The target is a bacterial antibiotic biosynthesis monooxygenase.

Target sequence: MIARTWRGATRARDAEEYLAYLHATGLPGYGATPGNRGVLALRRLEGDRAEFLLVTLWDSLEAIRRFAGDDVERAVFYPEDDRFLVAREERVSHYEVVFRGEGPGS

Starting nanobody, numbered sequentially along its chain: QVQLQESGGGLVQAGGSLRLSCAVSGIPVSEAILYWYRQAPGKQRELVAIINEFGILFYADSAKGRFTISRDNTKNTVYLQMDNLKPEDTAVYYCNAFYGGREYWGQGTQVTVSS

The predicted pose of the binder on its target:
């Protein structure tokens, strides 16, 4: 299992609109891609910025290629990302998942 | 060849309604992310609404509660229903499709809202 991580930031005032934009663009695409095993979209407000961390889980690099294309380390962007993002990673990081614990059931 | 053709613009009084259409050929709207933009004279083009391939919607704050994006996959057409129009909505409205990593643009349709 591979974790794929991407970081970006918006102005704090754009944080909710950017999240809504992600729901209309990138976030549903993960769950529609065969071999995706989950998505976390994490946000932290820091002064005038909202920092975003996307953590996506995948069965294999081949599954990631179905989402990201042949250059798997290249971040996938949508047309309005430039309007929202004041900072962004152009290339993502991939990690081997060596442990995944379950929390207590609710 | 991919082609987007907007229609349905015109002159309308404030408080009125218009329905814009964007007829799409060369790509299936069911597999694209469809955008409506507008550009008023002397202003930058701004995003109005999105419908993605899964039917998930986005509205800019200026459009919320007044505008509705939809599509008809059988007619390969995307719509923008605009209600309670204001003079501030006067702009050229553009259809855009994002498909296969590319953007495709229509030529635009003029909407003019008189007071």
């Amino acid at each position: 299992m591979i974790a794929r991580t991407w970081r970006g930031a918006t102005r704090a005032r754009d944080a909710e609109e950017y999240l809504a934009y992600l729901h209309a663009t990138g976030l549903p695409g993960y769950g529609a891609t065969p071999g995706n095993r989950g998505v976390l979209a994490l946000r932290r407000l820091e002064g005038d910025r909202a920092e975003f961390l996307l953590v996506t889980l995948w069965d294999s690099l081949e599954a990631i290629r179905r989402f990201a294309g042949d250059d798997v380390e290249r971040a996938v962007f949508y047309p309005e990302d430039d309007r929202f993002l004041v900072a962004r990673e152009e290339r993502v990081s991939h990690y081997e998942v060596v442990f995944r614990g379950e929390g207590p059931g609710s | 060849q991919v082609q987007l053709q907007e229609s349905g613009g015109g002159l309308v009084q404030a408080g009125g309604s218009l329905r814009l259409s964007c007829a799409v050929s060369g790509i299936p709207v069911s597999e694209a992310i469809l955008y409506w933009y507008r550009q008023a004279p002397g202003k930058q083009r701004e995003l109005v609404a999105i419908i993605n391939e899964f039917g998930i919607l986005f509205y800019a704050d200026s459009a919320k509660g007044r505008f509705t994006i939809s599509r008809d996959n059988t007619k390969n057409t995307v719509y923008l229903q605009m209600d309670n129009l204001k003079p501030e909505d006067t702009a050229v409205y553009y259809c855009n499709a994002f498909y296969g990593g590319r953007e495709y643009w229509g030529q635009g349709t003029q909407v003019t809202v008189s007071s």

Nothing here has been measured: all structures and outcomes are computed predictions.

## Round 1

The binder's I56, in CDR2, rests against the target's P28. Is I to L at position 56 bad news for binding?

Prediction: Yes, it is expected to be bad news, and the starting design remains the incumbent, the best so far. The variant cannot be placed reliably on the target. Since leucine matches isoleucine in size, the different branching may be responsible.

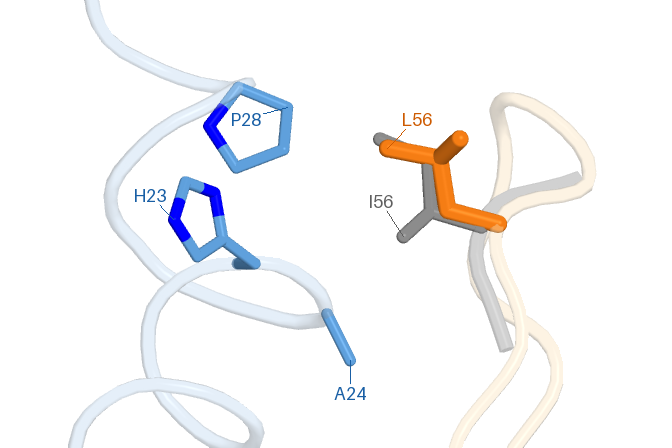
I to L at position 56, with the old side chain gray, the new one orange and target residues H23, A24 and P28 blue. The close-ups each come from a single predicted structure, whose polar contacts are dashed; only those that persist from model to model count as bonds in the text.

## Round 2

Four mutations come together: G to L at position 55, Y to W at 99, G to H at 101 and E to Q at 103. Of the old residues, only E103 steadily touches the target, at P79. Should we worry that this set might wreck binding?

Prediction: No, it should enhance predicted binding, and all four carry forward. H101 hydrogen-bonds to the target's F67 backbone and lies against V76. Q103 keeps the P79 contact, while L55 and W99 find no steady partner. The new histidine anchor is a plausible cause, but no mutation is isolated here.

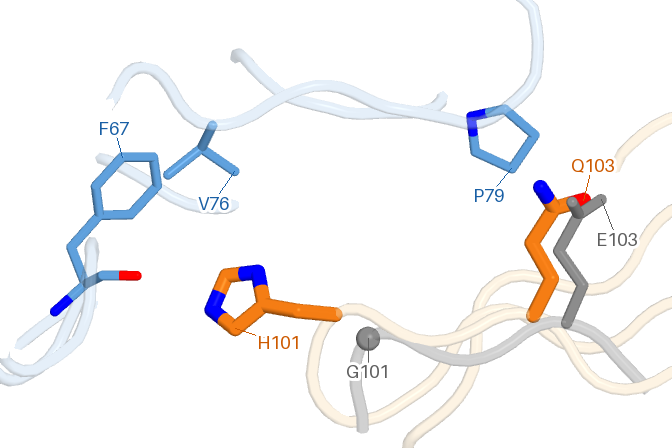
E to Q at position 103 and G to H at 101, with target residues F67, V76 and P79.

## Round 3

The binder's Q103, in CDR3, lies against the target's P79. After Q to R at position 103, does binding go down?

Prediction: Yes, computed binding goes down sharply. Arginine still meets P79, so the contacts do not explain the loss. Its length or positive charge may suit this spot poorly.

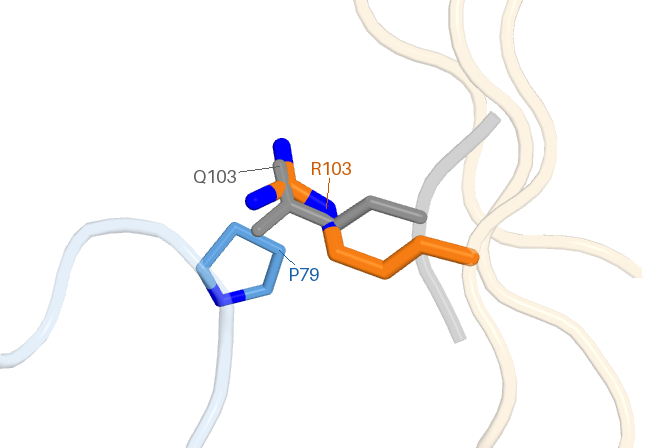
Q to R at position 103, with target residue P79.

## Round 4

The binder's F98, in CDR3, sits against the target's Y78 and P79. Is F to W at position 98 positive, negative or null for affinity?

Prediction: Null, most likely, so F98 stays. Tryptophan keeps both partners, and the binder's H101 gains contact with the target's A68. The site seems to accommodate a larger aromatic ring without rewarding it.

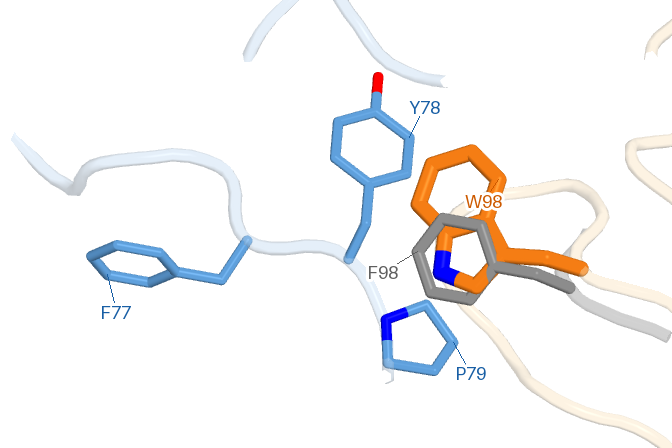
F to W at position 98, with target residues F77, Y78 and P79.

## Round 5

The binder's I50, in CDR2, touches the target's Y21. Is I to L at position 50 bad news for binding?

Prediction: No, it is modelled as good news, and L50 joins the incumbent. Leucine reaches the target's A24 as well as Y21, and the binder's Y35 now meets Y21 too. Moving the branch away from the backbone probably lets the same hydrophobic bulk fit this helix better.

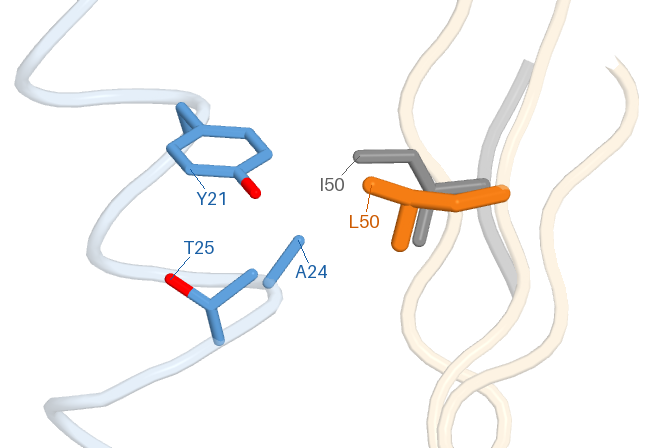
I to L at position 50, with target residues Y21, A24 and T25.

## Round 6

The mutations are I to L at position 33, N to V at 52, F to P at 54 and F to I at 98. On the target, I33 touches T25 and Y78, N52 hydrogen-bonds to the A24 backbone, F54 covers P28 and A32, and F98 meets Y78 and P79. Is there reason to fear for binding?

Prediction: Yes, binding is predicted to worsen greatly, and no dependable arrangement emerges. Valine's side chain cannot hydrogen-bond, two aromatic rings disappear, and proline may distort CDR2. Any of these could contribute.

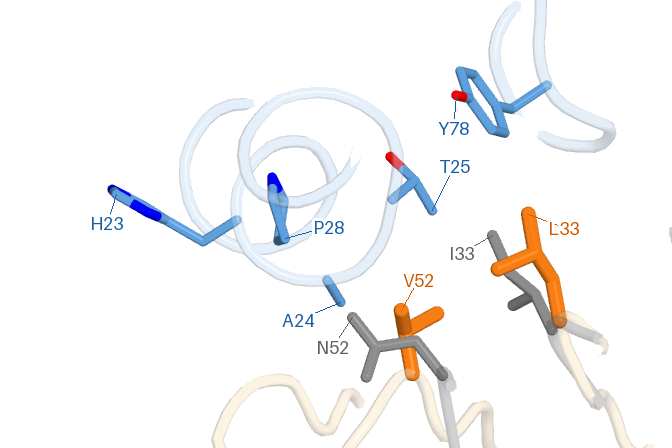
N to V at position 52 and I to L at 33, overlaid on the incumbent's pose, with target residues including A24, T25 and Y78.

## Round 7

The binder's N52, in CDR2, nestles against the target's A24 and hydrogen-bonds to its backbone. Does binding fall after N to R at position 52?

Prediction: Yes, predicted binding falls a long way, and the binder's placement becomes uncertain. A backbone partner offers little freedom in distance or angle, and arginine is probably too long to reproduce asparagine's bond.

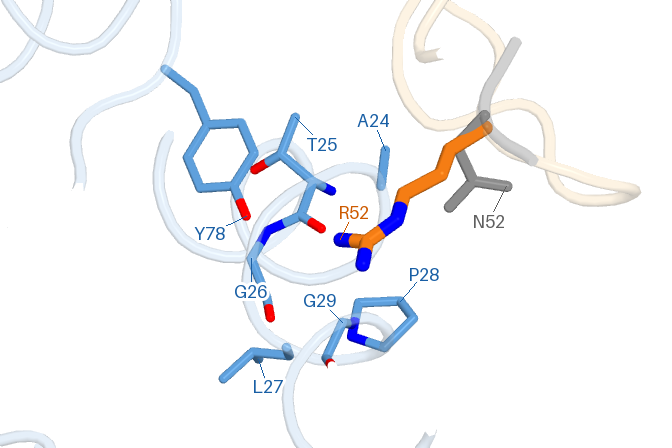
N to R at position 52, overlaid on the incumbent's pose, with target residues A24 through G29 and Y78.

## Round 8

The binder's L57, in CDR2, only grazes the target's A24. Would you rate L to T at position 57 as positive, negative or null for affinity?

Prediction: Positive, most likely, and T57 is carried forward. Threonine also just brushes A24, so the contacts leave the predicted gain unexplained. A smaller, more polar residue may suit the interface edge.

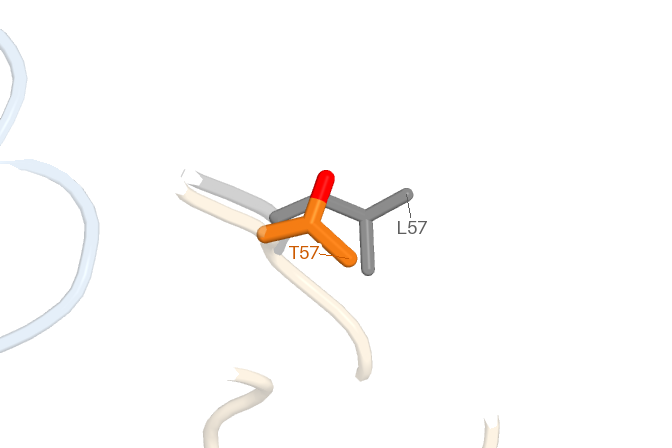
L to T at position 57, with no target residue near enough to draw.

## Round 9

The binder's L50 fits against the target's Y21 and A24. Does L to E at position 50 spell bad news for binding?

Prediction: Yes, it is expected to be very bad news. The variant finds no convincing seat on the target. Burying a carboxylate against an aromatic ring and a methyl group probably strips away its water with little compensation.

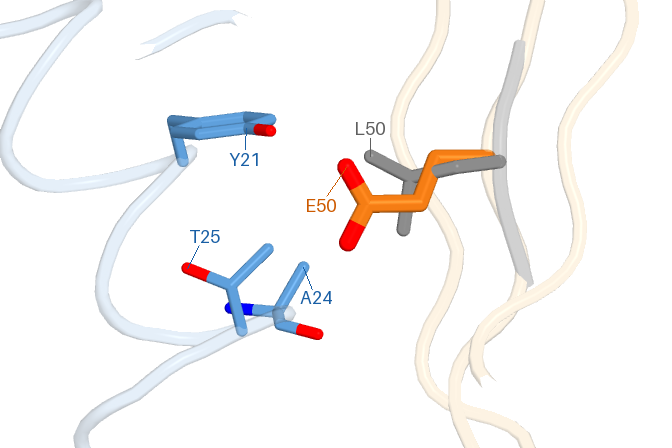
L to E at position 50, overlaid on the incumbent's pose, with target residues Y21, A24 and T25.

## Round 10

The incumbent still has L50 beside the target's Y21 and A24. Should we worry that L to Y at position 50 might ruin binding?

Prediction: Yes, binding is predicted to become much worse. Tyrosine keeps both contacts, but the binder's F58 loses the target's A20 and Y21. The bulky ring probably crowds this neighbour off the helix.

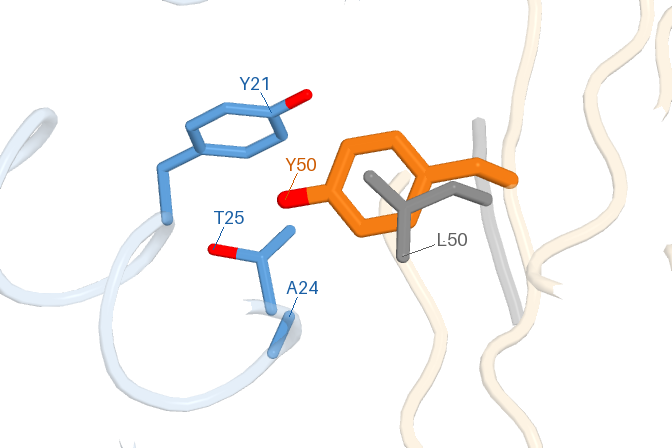
L to Y at position 50, with target residues Y21, A24 and T25.

## Round 11

This round combines I to V at position 33, Y to K at 35, T to S at 57 and F to P at 98. On the target, I33 meets T25 and Y78, Y35 hydrogen-bonds to Y21 and touches P79, T57 skims A24, and F98 covers Y78 and P79. Does binding go down?

Prediction: Yes, modelled binding goes far down, with no trustworthy bound structure. Removing both rings beside the target's P79 while introducing a charge is a plausible cause, though the individual effects cannot be separated.

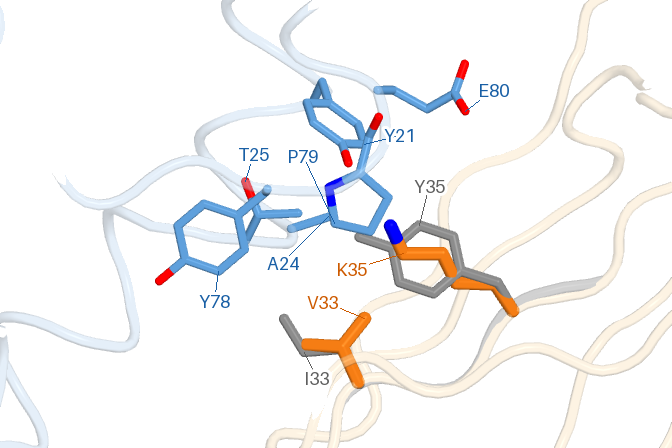
Y to K at position 35 and I to V at 33, overlaid on the incumbent's pose, with target residues including Y21, T25, Y78 and P79.

## Round 12

The binder's L50 touches the target's Y21 and A24, and L to I at position 50 restores the starting residue. Is that positive, negative or null for affinity?

Prediction: Negative, most likely. Isoleucine keeps Y21 but loses A24, and the binder's Y35 loses its hydrogen bond to Y21. This mirrors round 5 and suggests that leucine's shape also helps a neighbour engage the helix.

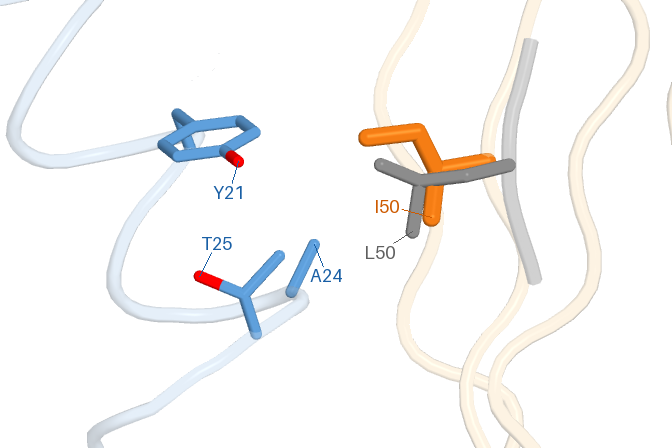
L to I at position 50, with target residues Y21, A24 and T25.

## Round 13

Here the mutations are L to E at position 50, F to R at 54, I to F at 56 and F to Y at 98. On the target, L50 contacts Y21 and A24, F54 meets P28 and A32, I56 now rests on A24, and F98 touches Y78 and P79. Is this bad news for binding?

Prediction: Yes, very bad news for predicted binding, and the complex is left poorly defined. Glutamate at 50 is damaging alone in round 9 and may suffice here, so little can be concluded about the other three.

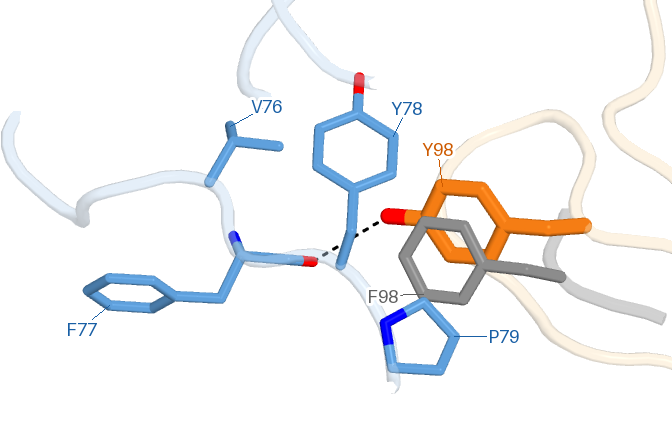
F to Y at position 98, with target residues V76, F77, Y78 and P79.

## Round 14

The binder's H101, in CDR3, hydrogen-bonds to the target's F67 backbone and leans on A68 and V76. Should H to L at position 101 worry us?

Prediction: Yes, binding is predicted to worsen. Leucine retains A68 and V76 but loses the hydrogen bond, which probably matters. The binder's D61 also comes close to the target's E17, so repulsion between negative charges may contribute.

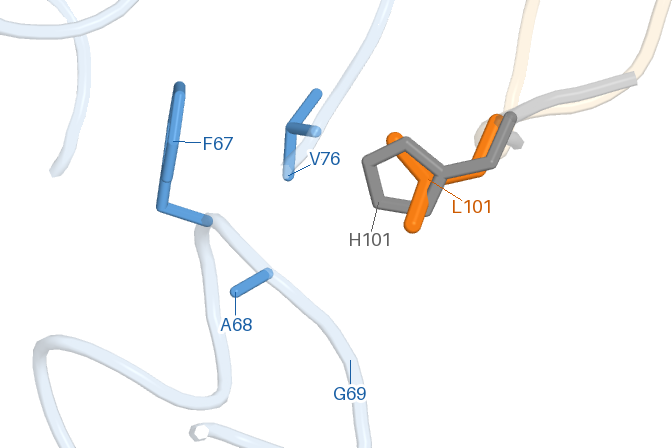
H to L at position 101, with target residues F67, A68, G69 and V76.

## Round 15

The binder's I56 sits against the target's A24. After I to H at position 56, does binding drop?

Prediction: No, computed binding stays about level, and the incumbent keeps I56. Histidine hydrogen-bonds to the target's H23 backbone and touches P28 instead of A24. The new interactions seem only to offset what is given up.

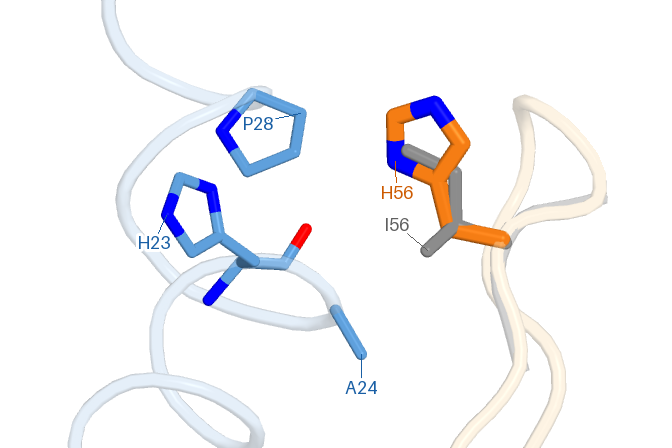
I to H at position 56, with target residues H23, A24 and P28.

## Round 16

The binder's Q103 still contacts the target's P79. Does Q to W at position 103 rate as positive, negative or null for affinity?

Prediction: Strongly negative, most likely. Tryptophan also touches P79, so the contacts give no explanation. Together with arginine in round 3, this suggests that large side chains fit poorly here.

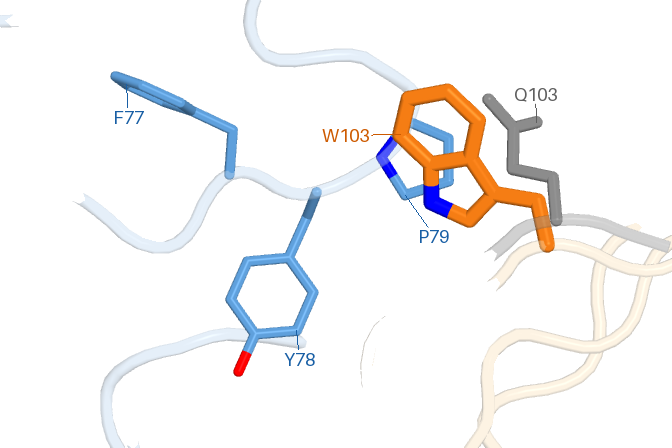
Q to W at position 103, with target residues F77, Y78 and P79.

## Round 17

Consider I to R at position 33, Y to W at 35, L to I at 50 and I to K at 56. On the target, I33 touches T25 and Y78, Y35 hydrogen-bonds to Y21 and meets P79, L50 contacts Y21 and A24, and I56 rests on A24. Is this combination bad news for binding?

Prediction: Yes, it is expected to be very bad news, with no reliable binding geometry. Two positive charges replace hydrophobic residues, and the hydroxyl at 35 disappears. Isoleucine at 50 is unfavorable alone, but the larger loss suggests that other mutations add to it.

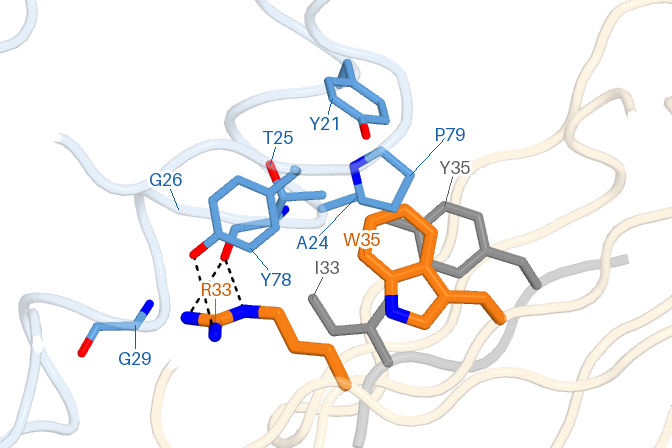
I to R at position 33 and Y to W at 35, overlaid on the incumbent's pose is not implied, with target residues including Y21, T25, Y78 and P79.

## What this target wants

The best design is the incumbent from round 8, with a confidently modelled interface and far better predicted binding than the start. It carries I to L at position 50, G to L at 55, L to T at 57, Y to W at 99, G to H at 101 and E to Q at 103.

Final sequence: QVQLQESGGGLVQAGGSLRLSCAVSGIPVSEAILYWYRQAPGKQRELVALINEFLITFYADSAKGRFTISRDNTKNTVYLQMDNLKPEDTAVYYCNAFWGHRQYWGQGTQVTVSS

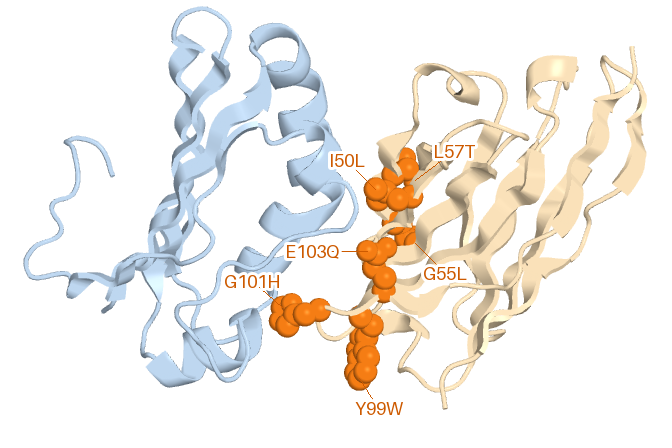
The final complex, with the target pale blue, the binder pale orange and side chains that differ from the start as orange spheres.

Along the target's helical surface, the predictions favor closely fitted hydrophobic side chains. Leucine is the best residue tried at binder position 50, against the target's Y21 and A24. Nearby, the binder's F58 covers E17, A20 and Y21, and its F54 covers P28 and A32. Position 56 accepts isoleucine or histidine, and 57 prefers threonine to leucine.

At the target's Y78 to E80 loop, the favored design keeps I33, Y35 and an aromatic residue at 98, where phenylalanine and tryptophan fare alike. Framework residues Y37 and L47 meet the target's E80, the tyrosine through a hydrogen bond. Binder positions 33, 35 and 54 change only in groups, and 37, 47 and 58 never change, so their preferences are less certain.

The predictions also favor compact polar side chains that reach the target's backbone: N52 to A24 and H101 to F67. They disfavor glutamate, tyrosine or isoleucine at binder position 50, arginine at 52, leucine at 56 or 101, and arginine or tryptophan in place of glutamine at 103.